Fitting a minibinder to a GreA/GreB domain protein

The surface this binder covers has two parts. One is a helical face where leucines sit beside arginines, and the other is a patch of strands and loops that mixes acidic and hydrophobic side chains. Both belong to a GreA/GreB transcription elongation factor C-terminal domain-containing protein from Actinomycetes.

Target sequence: MSERQTPDADTKRRVVDALTERVREELAATQAKVDSEQAASELDPEDVVRADDQSQADDAGDLKPLLERSASRQQEILDAIEALDFSETDTARPGAVIGFDGDRYVLGVVADAFEVDGITYEGIAPDAPVAAAVDGLSAGDSFPIGTRTVRLDFVI

Starting binder, 86 residues: SLSKLEQEVLEKIISFYRQYVPGTDLSEEELKEEFEKIVKSGKRGKLIEVLKAIRKYLIEQGVFDPDNKAQQAGFEDIQLFILLNQ

Computed backbone of the complex, before any changes:
Amino acid sequence: MSERQTPDADTKRRVVDALTERVREELAATQAKVDSEQAASELDPEDVVRADDQSQADDAGDLKPLLERSASRQQEILDAIEALDFSETDTARPGAVIGFDGDRYVLGVVADAFEVDGITYEGIAPDAPVAAAVDGLSAGDSFPIGTRTVRLDFVI
Amino acid sequence: SLSKLEQEVLEKIISFYRQYVPGTDLSEEELKEEFEKIVKSGKRGKLIEVLKAIRKYLIEQGVFDPDNKAQQAGFEDIQLFILLNQ
């Protein structure tokens, strides 16, 4: 009846697909902005050499390196997703989807919140303190978060 | 109180926090209160400077590691968002 409390394997596949598609869309949008900044720079190349730009970073030339690094990071996230093992698991490890405190997370990947079937998921970075605390734990196990003890609601 | 852009930046800061620190002793409400305090003090007229102040606060709270390249890149992405939307 209600599948809200524990996602199943089909839901996990949809979560991974939604995550992947979101990052691909973000990368495409960022790359389009890189291309737009490159075109603007070629039309007015002297804007990139003005000495008095120290107070503002909205010059086309100043934004391009930031956009390029953002696109590179988004590509690295896609590569990490492709390298992760998203098969079902009974123990928390990179590639698991886990729940605690009523929230749902994809372990081992940087990702802003996204929705699947009206339910919010968010990434947990591989080096986040929580990632180390839950590593190897199963549903029902407890782990510390700061001064609190938290129960792992599910792992898949 | 907070402008639309300020609210969007706060939401990005909270999202960054959730990805690295869900469940530390620093609460999201405490983070929101500090952000609002810094914005409303009026001493930092640019959101970029507000973002730098928040980064310093997170370092003091033991949440942000200045030697972590992913965390630094995450803050750079918020900076980029500000620059593209101001």

All structures and binding effects here come from computation, and none has been measured. Each step mutates the best design so far and is compared with it.

Step 1 makes R18F and A73F. The binder's Arg18, in helix 1, rests on the target's Glu122, and its Ala73, in helix 4, on the target's Arg73. Predicted affinity falls sharply, and both mutations are dropped. No reliable bound arrangement emerges, perhaps because bulky rings suit these charged neighbors poorly.

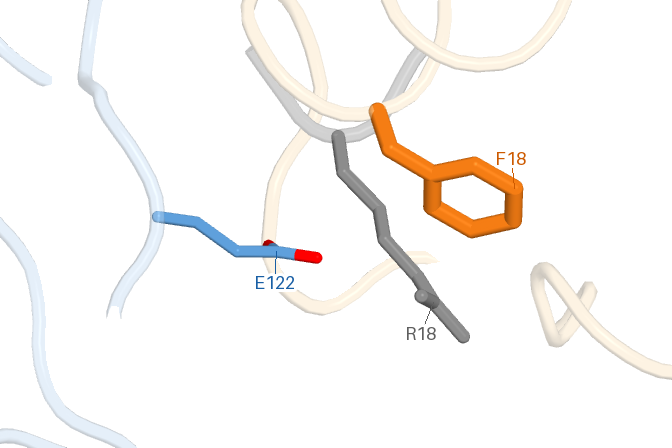
R18F beside the target's Glu122, with the old side chain gray, the new one orange and target residues blue. Each close-up shows one of several predicted models, with close polar atoms joined by dashes; a bond that most other predictions lack is treated as absent in the text.

Step 2 combines Y20H, A73D and Q79Y. Tyr20 in helix 1 lies against the target's Ala125, Ala73 meets the target's Arg73, and Gln79 in helix 4 has no lasting partner. Predicted affinity rises greatly, making this the best design so far. The binder repositions, with Asp73 forming a salt bridge to the target's Arg73, Tyr79 covering its Leu66 and His20 only grazing the surface. Charge pairing and added hydrophobic contact could both contribute.

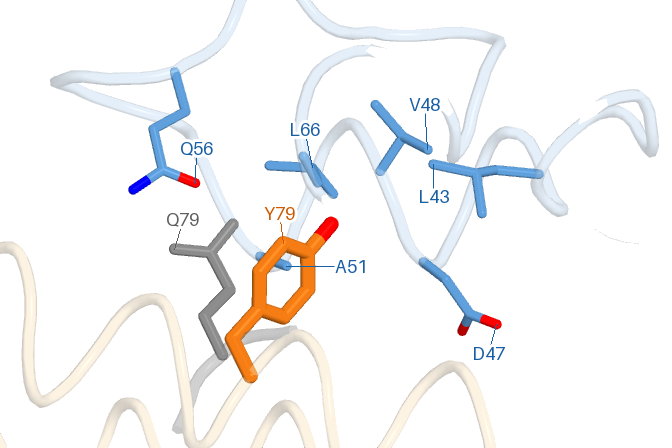
Q79Y with target residues including Leu43, Asp47 and Leu66.

In step 3 come V21Y, at a loop residue touching the target's Val130 and Ile145, and K69E, at a helix 4 position with no steady contact. Predicted affinity rises, and both are carried forward. Tyr21 lies on the target's Pro129, while the binder's Pro22 gains the target's Phe100 and Tyr105. Glu69 finds no partner, so a better seated loop is a plausible explanation, though neither mutation is tested alone.

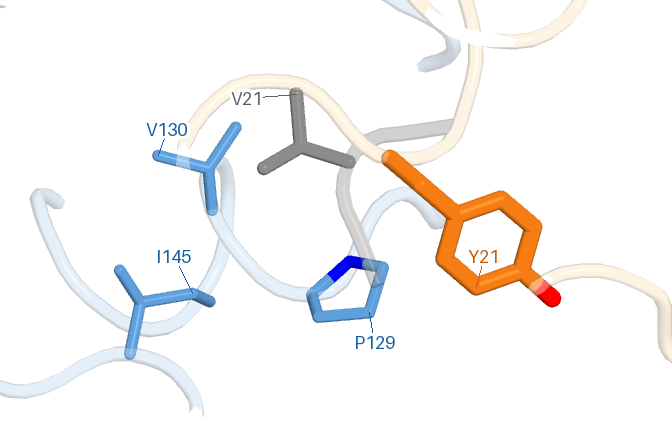
V21Y near the target's Pro129, Val130 and Ile145.

Step 4 tries E69S, L80M and L84R, all in helix 4. Glu69 is unpaired, Leu80 sits on the target's Leu66 and Leu67, and Leu84 leans on its Lys33. The result is a steep fall in predicted affinity, so the set is discarded. Met80 and Arg84 keep the same partners, and Ser69 hardly reaches the target. Placing arginine against lysine may be costly, as may trading leucine for the more flexible methionine.

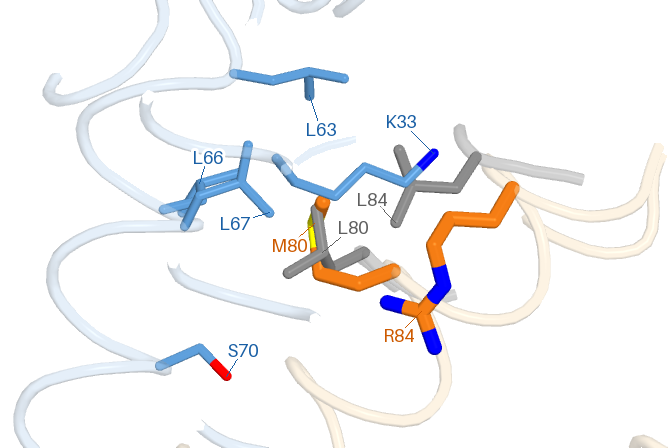
L80M and L84R near the target's Lys33, Leu66 and Leu67.

Step 5 brings I48Q, E76W and D77Y. Ile48 in helix 3 touches the target's Asp47. In helix 4, Glu76 pairs with the target's Arg69 and Arg73, and Asp77 with its Ser70 and Arg73. Predicted affinity falls a long way, and none is kept. Gln48 loses contact, and the rings lie along the target helix without the salt bridges. Extra bulk probably cannot replace negative charge here.

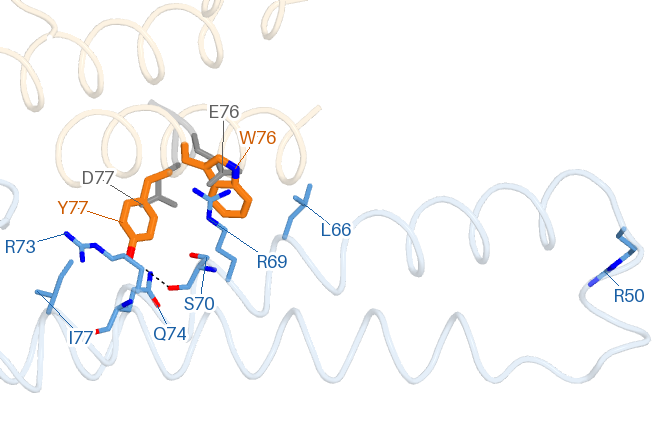
E76W and D77Y facing the target's Arg69, Ser70, Arg73 and Gln74.

Next, step 6 makes D25P, E69K and Y79K. The loop residue Asp25 hydrogen bonds to the target's Thr147, Glu69 is free, and Tyr79 covers the target's Val49 and Leu66. Predicted affinity falls, and the mutations are set aside. The binder shifts, Pro25 just brushes the target's Gly146, and neither lysine holds a contact. The lost hydrogen bonds and lost ring are both plausible causes.

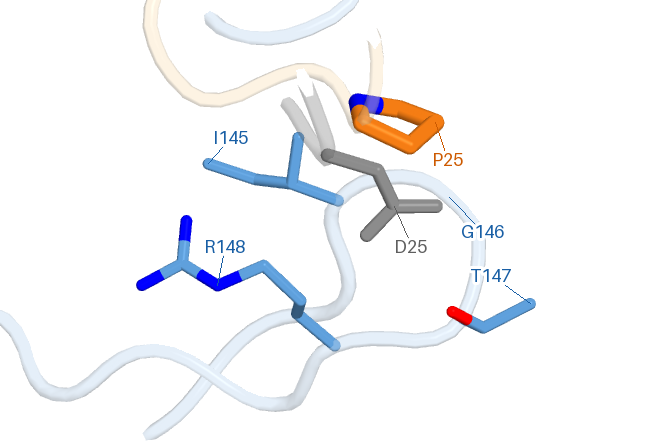
D25P beside the target's Gly146 and Thr147.

Step 7 pairs K4E in helix 1 with A70S in helix 4, where neither residue steadily touches the target. Predicted affinity holds about level, and the best design so far stands. Glu4 stays clear and Ser70 only skims the target's Val110, which suggests little is at stake at either position.

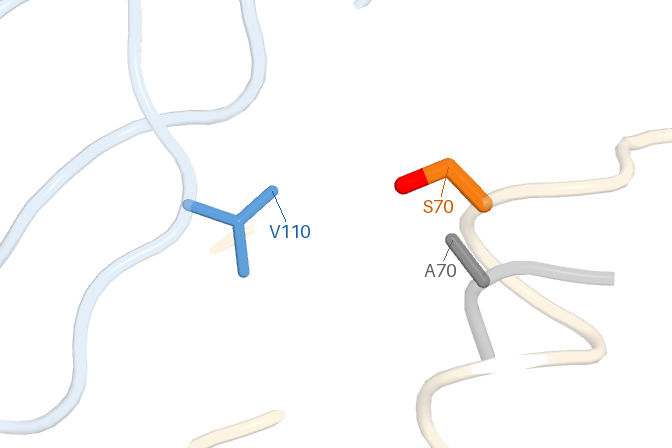
A70S near the target's Val110.

Step 8 introduces P22K and L51Y. Pro22 nestles among the target's Phe100, Tyr105, Ile124 and Val130, while Leu51 in helix 3 has no regular partner. With these, predicted affinity falls, and both are dropped. Lys22 gains a backbone hydrogen bond to Val130 but loses Ile124, and Tyr51 makes no contact. A compact, uncharged ring likely suits this hydrophobic patch better than lysine.

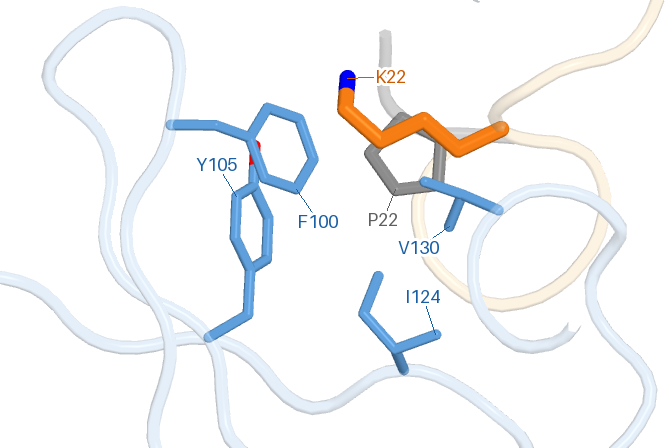
P22K among the target's Phe100, Tyr105, Ile124 and Val130.

Step 9 applies R18L, Q19S and E76W. Arg18 now forms salt bridges with the target's Asp103 and Glu122. Gln19, beside it in helix 1, hydrogen bonds to the target's Asp112 and the backbones of Ala111 and Ala125, and Glu76 pairs with the target's arginines. A large fall in predicted affinity rules the set out. The binder moves, Leu18 disengages, Ser19 bonds to the target's Glu122 instead, and Trp76 lies on its Asp53 and Leu66. Weakening polar contacts on both surfaces is the likely cost.

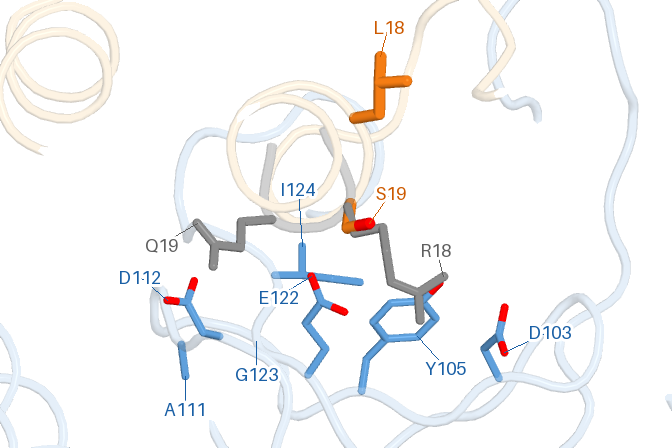
Q19S and R18L near the target's Asp103, Ala111, Asp112 and Glu122.

For step 10, E69A trims an unpaired side chain and D77A trims the partner of the target's Ser70 and Arg73. Predicted affinity is essentially unchanged, and the pair is not adopted. Neither alanine contacts the target, while the binder's Tyr21 moves onto the target's Phe100 and Tyr105. Asp77 thus looks dispensable, perhaps because Asp73 and Glu76 also pair with the target's Arg73.

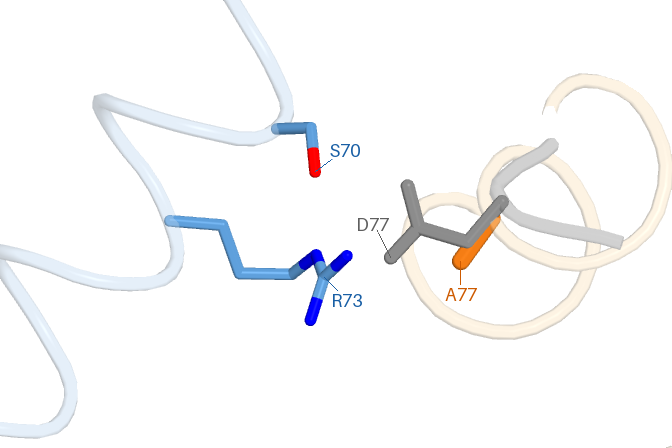
D77A opposite the target's Ser70 and Arg73.

Step 11 tests T24I, N68Y and Q72L. In the binder's loops, Thr24 touches the target's Ile145 and Asn68 hydrogen bonds to its Asp127. Gln72 in helix 4 has no steady partner. Predicted affinity falls heavily, and all are discarded. In a shifted arrangement, Ile24 and Leu72 find no partner, and Tyr68 rests on Asp127 without the hydrogen bond, whose loss may be part of the cost.

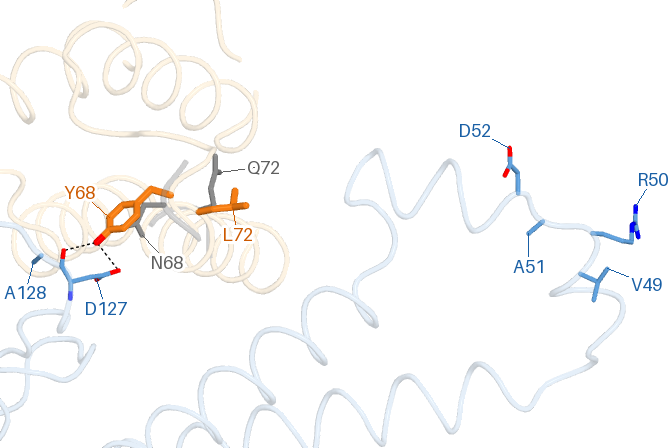
N68Y and Q72L with target residues including Arg50, Asp127 and Ala128.

Step 12 joins R18L with L80Y and L83V. Arg18 pairs with the target's acids, Leu80 covers its Leu66 and Leu67, and Leu83 in helix 4 meets its Leu63. Here predicted affinity falls far, and nothing carries forward. Leu18 has no salt bridges, Tyr80 turns to the target's Ser70, and the shorter Val83 scarcely reaches the leucines. Charge pairing and hydrophobic fit both appear to suffer.

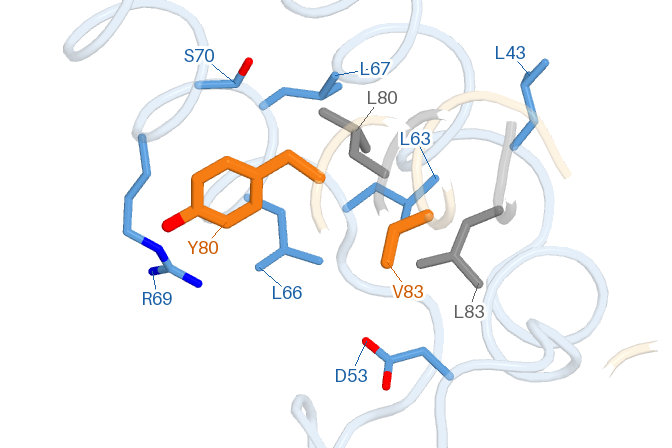
L80Y and L83V near the target's Leu63, Leu66, Leu67 and Ser70.

Step 13 makes N68E and L83F, replacing the partners of the target's Asp127 and Leu63. Predicted affinity falls, so neither stays. Phe83 reaches further, adding the target's Leu43, Asp47, Val49 and Leu66, but Glu68 puts negative charge beside Asp127. That repulsion may outweigh the added contact, or the ring may crowd the binder's Tyr79, which loses Leu66.

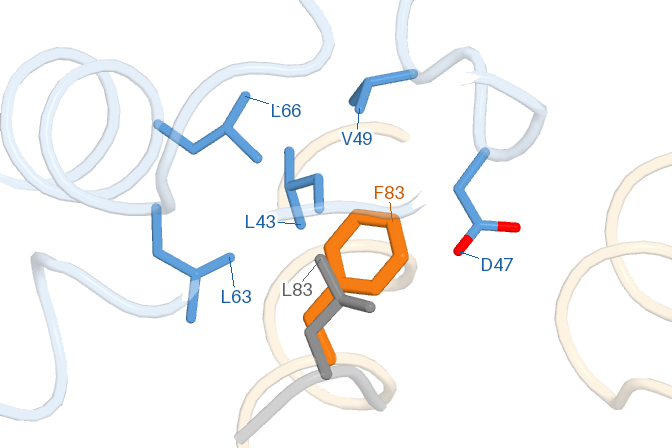
L83F among the target's Leu43, Asp47, Val49, Leu63 and Leu66.

In step 14, L51K changes a residue without steady contact, and L84F changes the one against the target's Lys33. There is a fall in predicted affinity, and both are dropped. Phe84 keeps Lys33 and adds the target's Gln38, Lys51 stays unengaged, and His20 slips off the target's Ala125. These contacts offer no clear explanation.

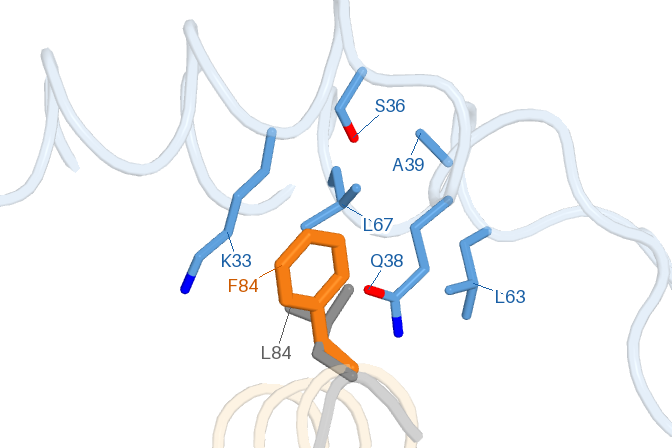
L84F near the target's Lys33 and Gln38.

Step 15 combines Q19A, D25L and L80R. Gln19 bonds to the target's Ala111, Asp112 and Ala125, Asp25 bonds to its Thr147, and Leu80 sits on its leucines. Predicted affinity falls steeply, and the set is rejected. The binder shifts, Ala19 keeps only the backbone bond to Ala125, Leu25 moves to the target's Arg148, and Arg80 lands close to its Arg69. Missing hydrogen bonds and repulsion could each hurt.

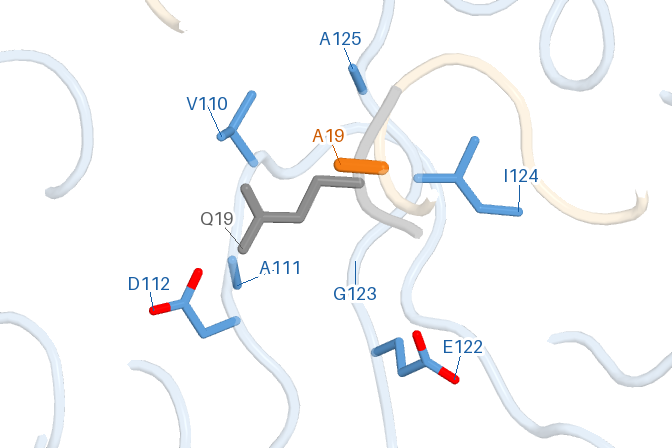
Q19A near the target's Ala111, Asp112, Glu122 and Ala125.

Step 16 makes R18A and Q19E, at the residues facing the target's Asp103, Glu122 and Asp112. The fall in predicted affinity is large, and neither is retained. Ala18 cannot form salt bridges, and Glu19 keeps the backbone bonds but sets its charge beside Asp112. This acidic patch seems to prefer positive charge and hydrogen bond donors.

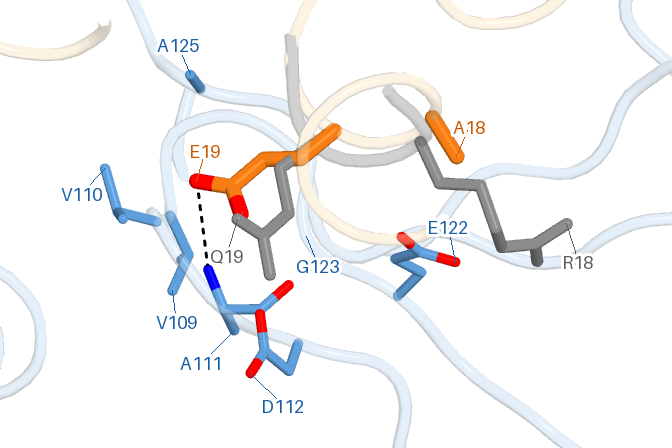
Q19E and R18A near the target's Ala111, Asp112, Glu122 and Ala125.

Step 17 tries D25Y and D73E. Asp25 hydrogen bonds to the target's Thr147, and Asp73 forms a salt bridge with its Arg73. Predicted affinity falls markedly, and both are discarded. Tyr25 touches only the target's Gly146, while Glu73 still meets the arginine but without the salt bridge. Side chain length may matter as well as charge, though the two effects cannot be separated.

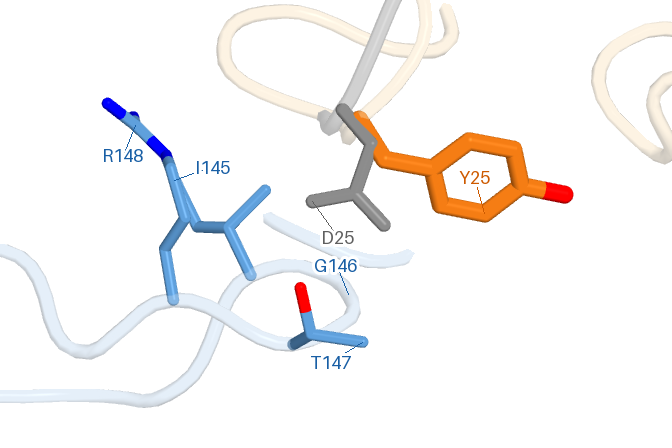
D25Y beside the target's Gly146 and Thr147.

The best design overall comes from step 3 and carries Y20H, V21Y, K69E, A73D and Q79Y. Its predicted affinity is far above that of the start, and its interface is modelled with confidence.

Final binder: SLSKLEQEVLEKIISFYRQHYPGTDLSEEELKEEFEKIVKSGKRGKLIEVLKAIRKYLIEQGVFDPDNEAQQDGFEDIYLFILLNQ

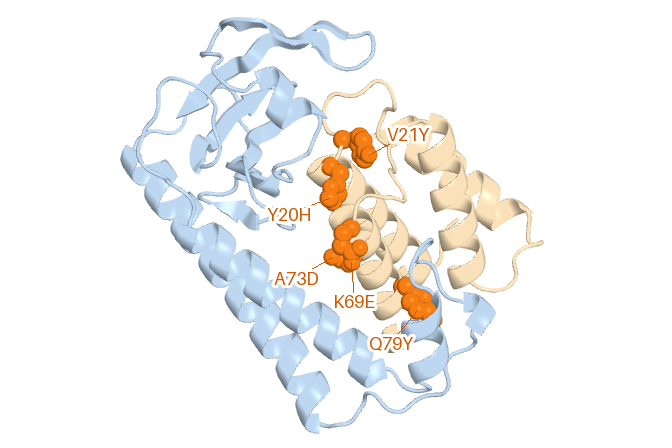
The final complex, with the target pale blue, the binder pale orange and side chains that differ from the start as orange spheres.

On the target's strands and loops, the predictions favor a binder with Arg18 against Asp103 and Glu122, and a neutral Gln19 bonding to Ala111 and Asp112. They favor Tyr21 and Pro22 over the hydrophobic patch, and the short polar Asp25 and Asn68 facing the target's Thr147 and Asp127.

On the helical face, they favor the binder's Asp73 and Glu76 opposite the target's arginines, with Asp77 apparently optional. Tyr79 and leucines at 80, 83 and 84 cover the stretch around the target's Leu63, Leu66, Leu67 and Lys33. Because the mutations come in groups, each preference is an inference, but the predictions argue against placing like charges together, swapping polar partners for greasy bulk, and putting charged side chains on hydrophobic patches.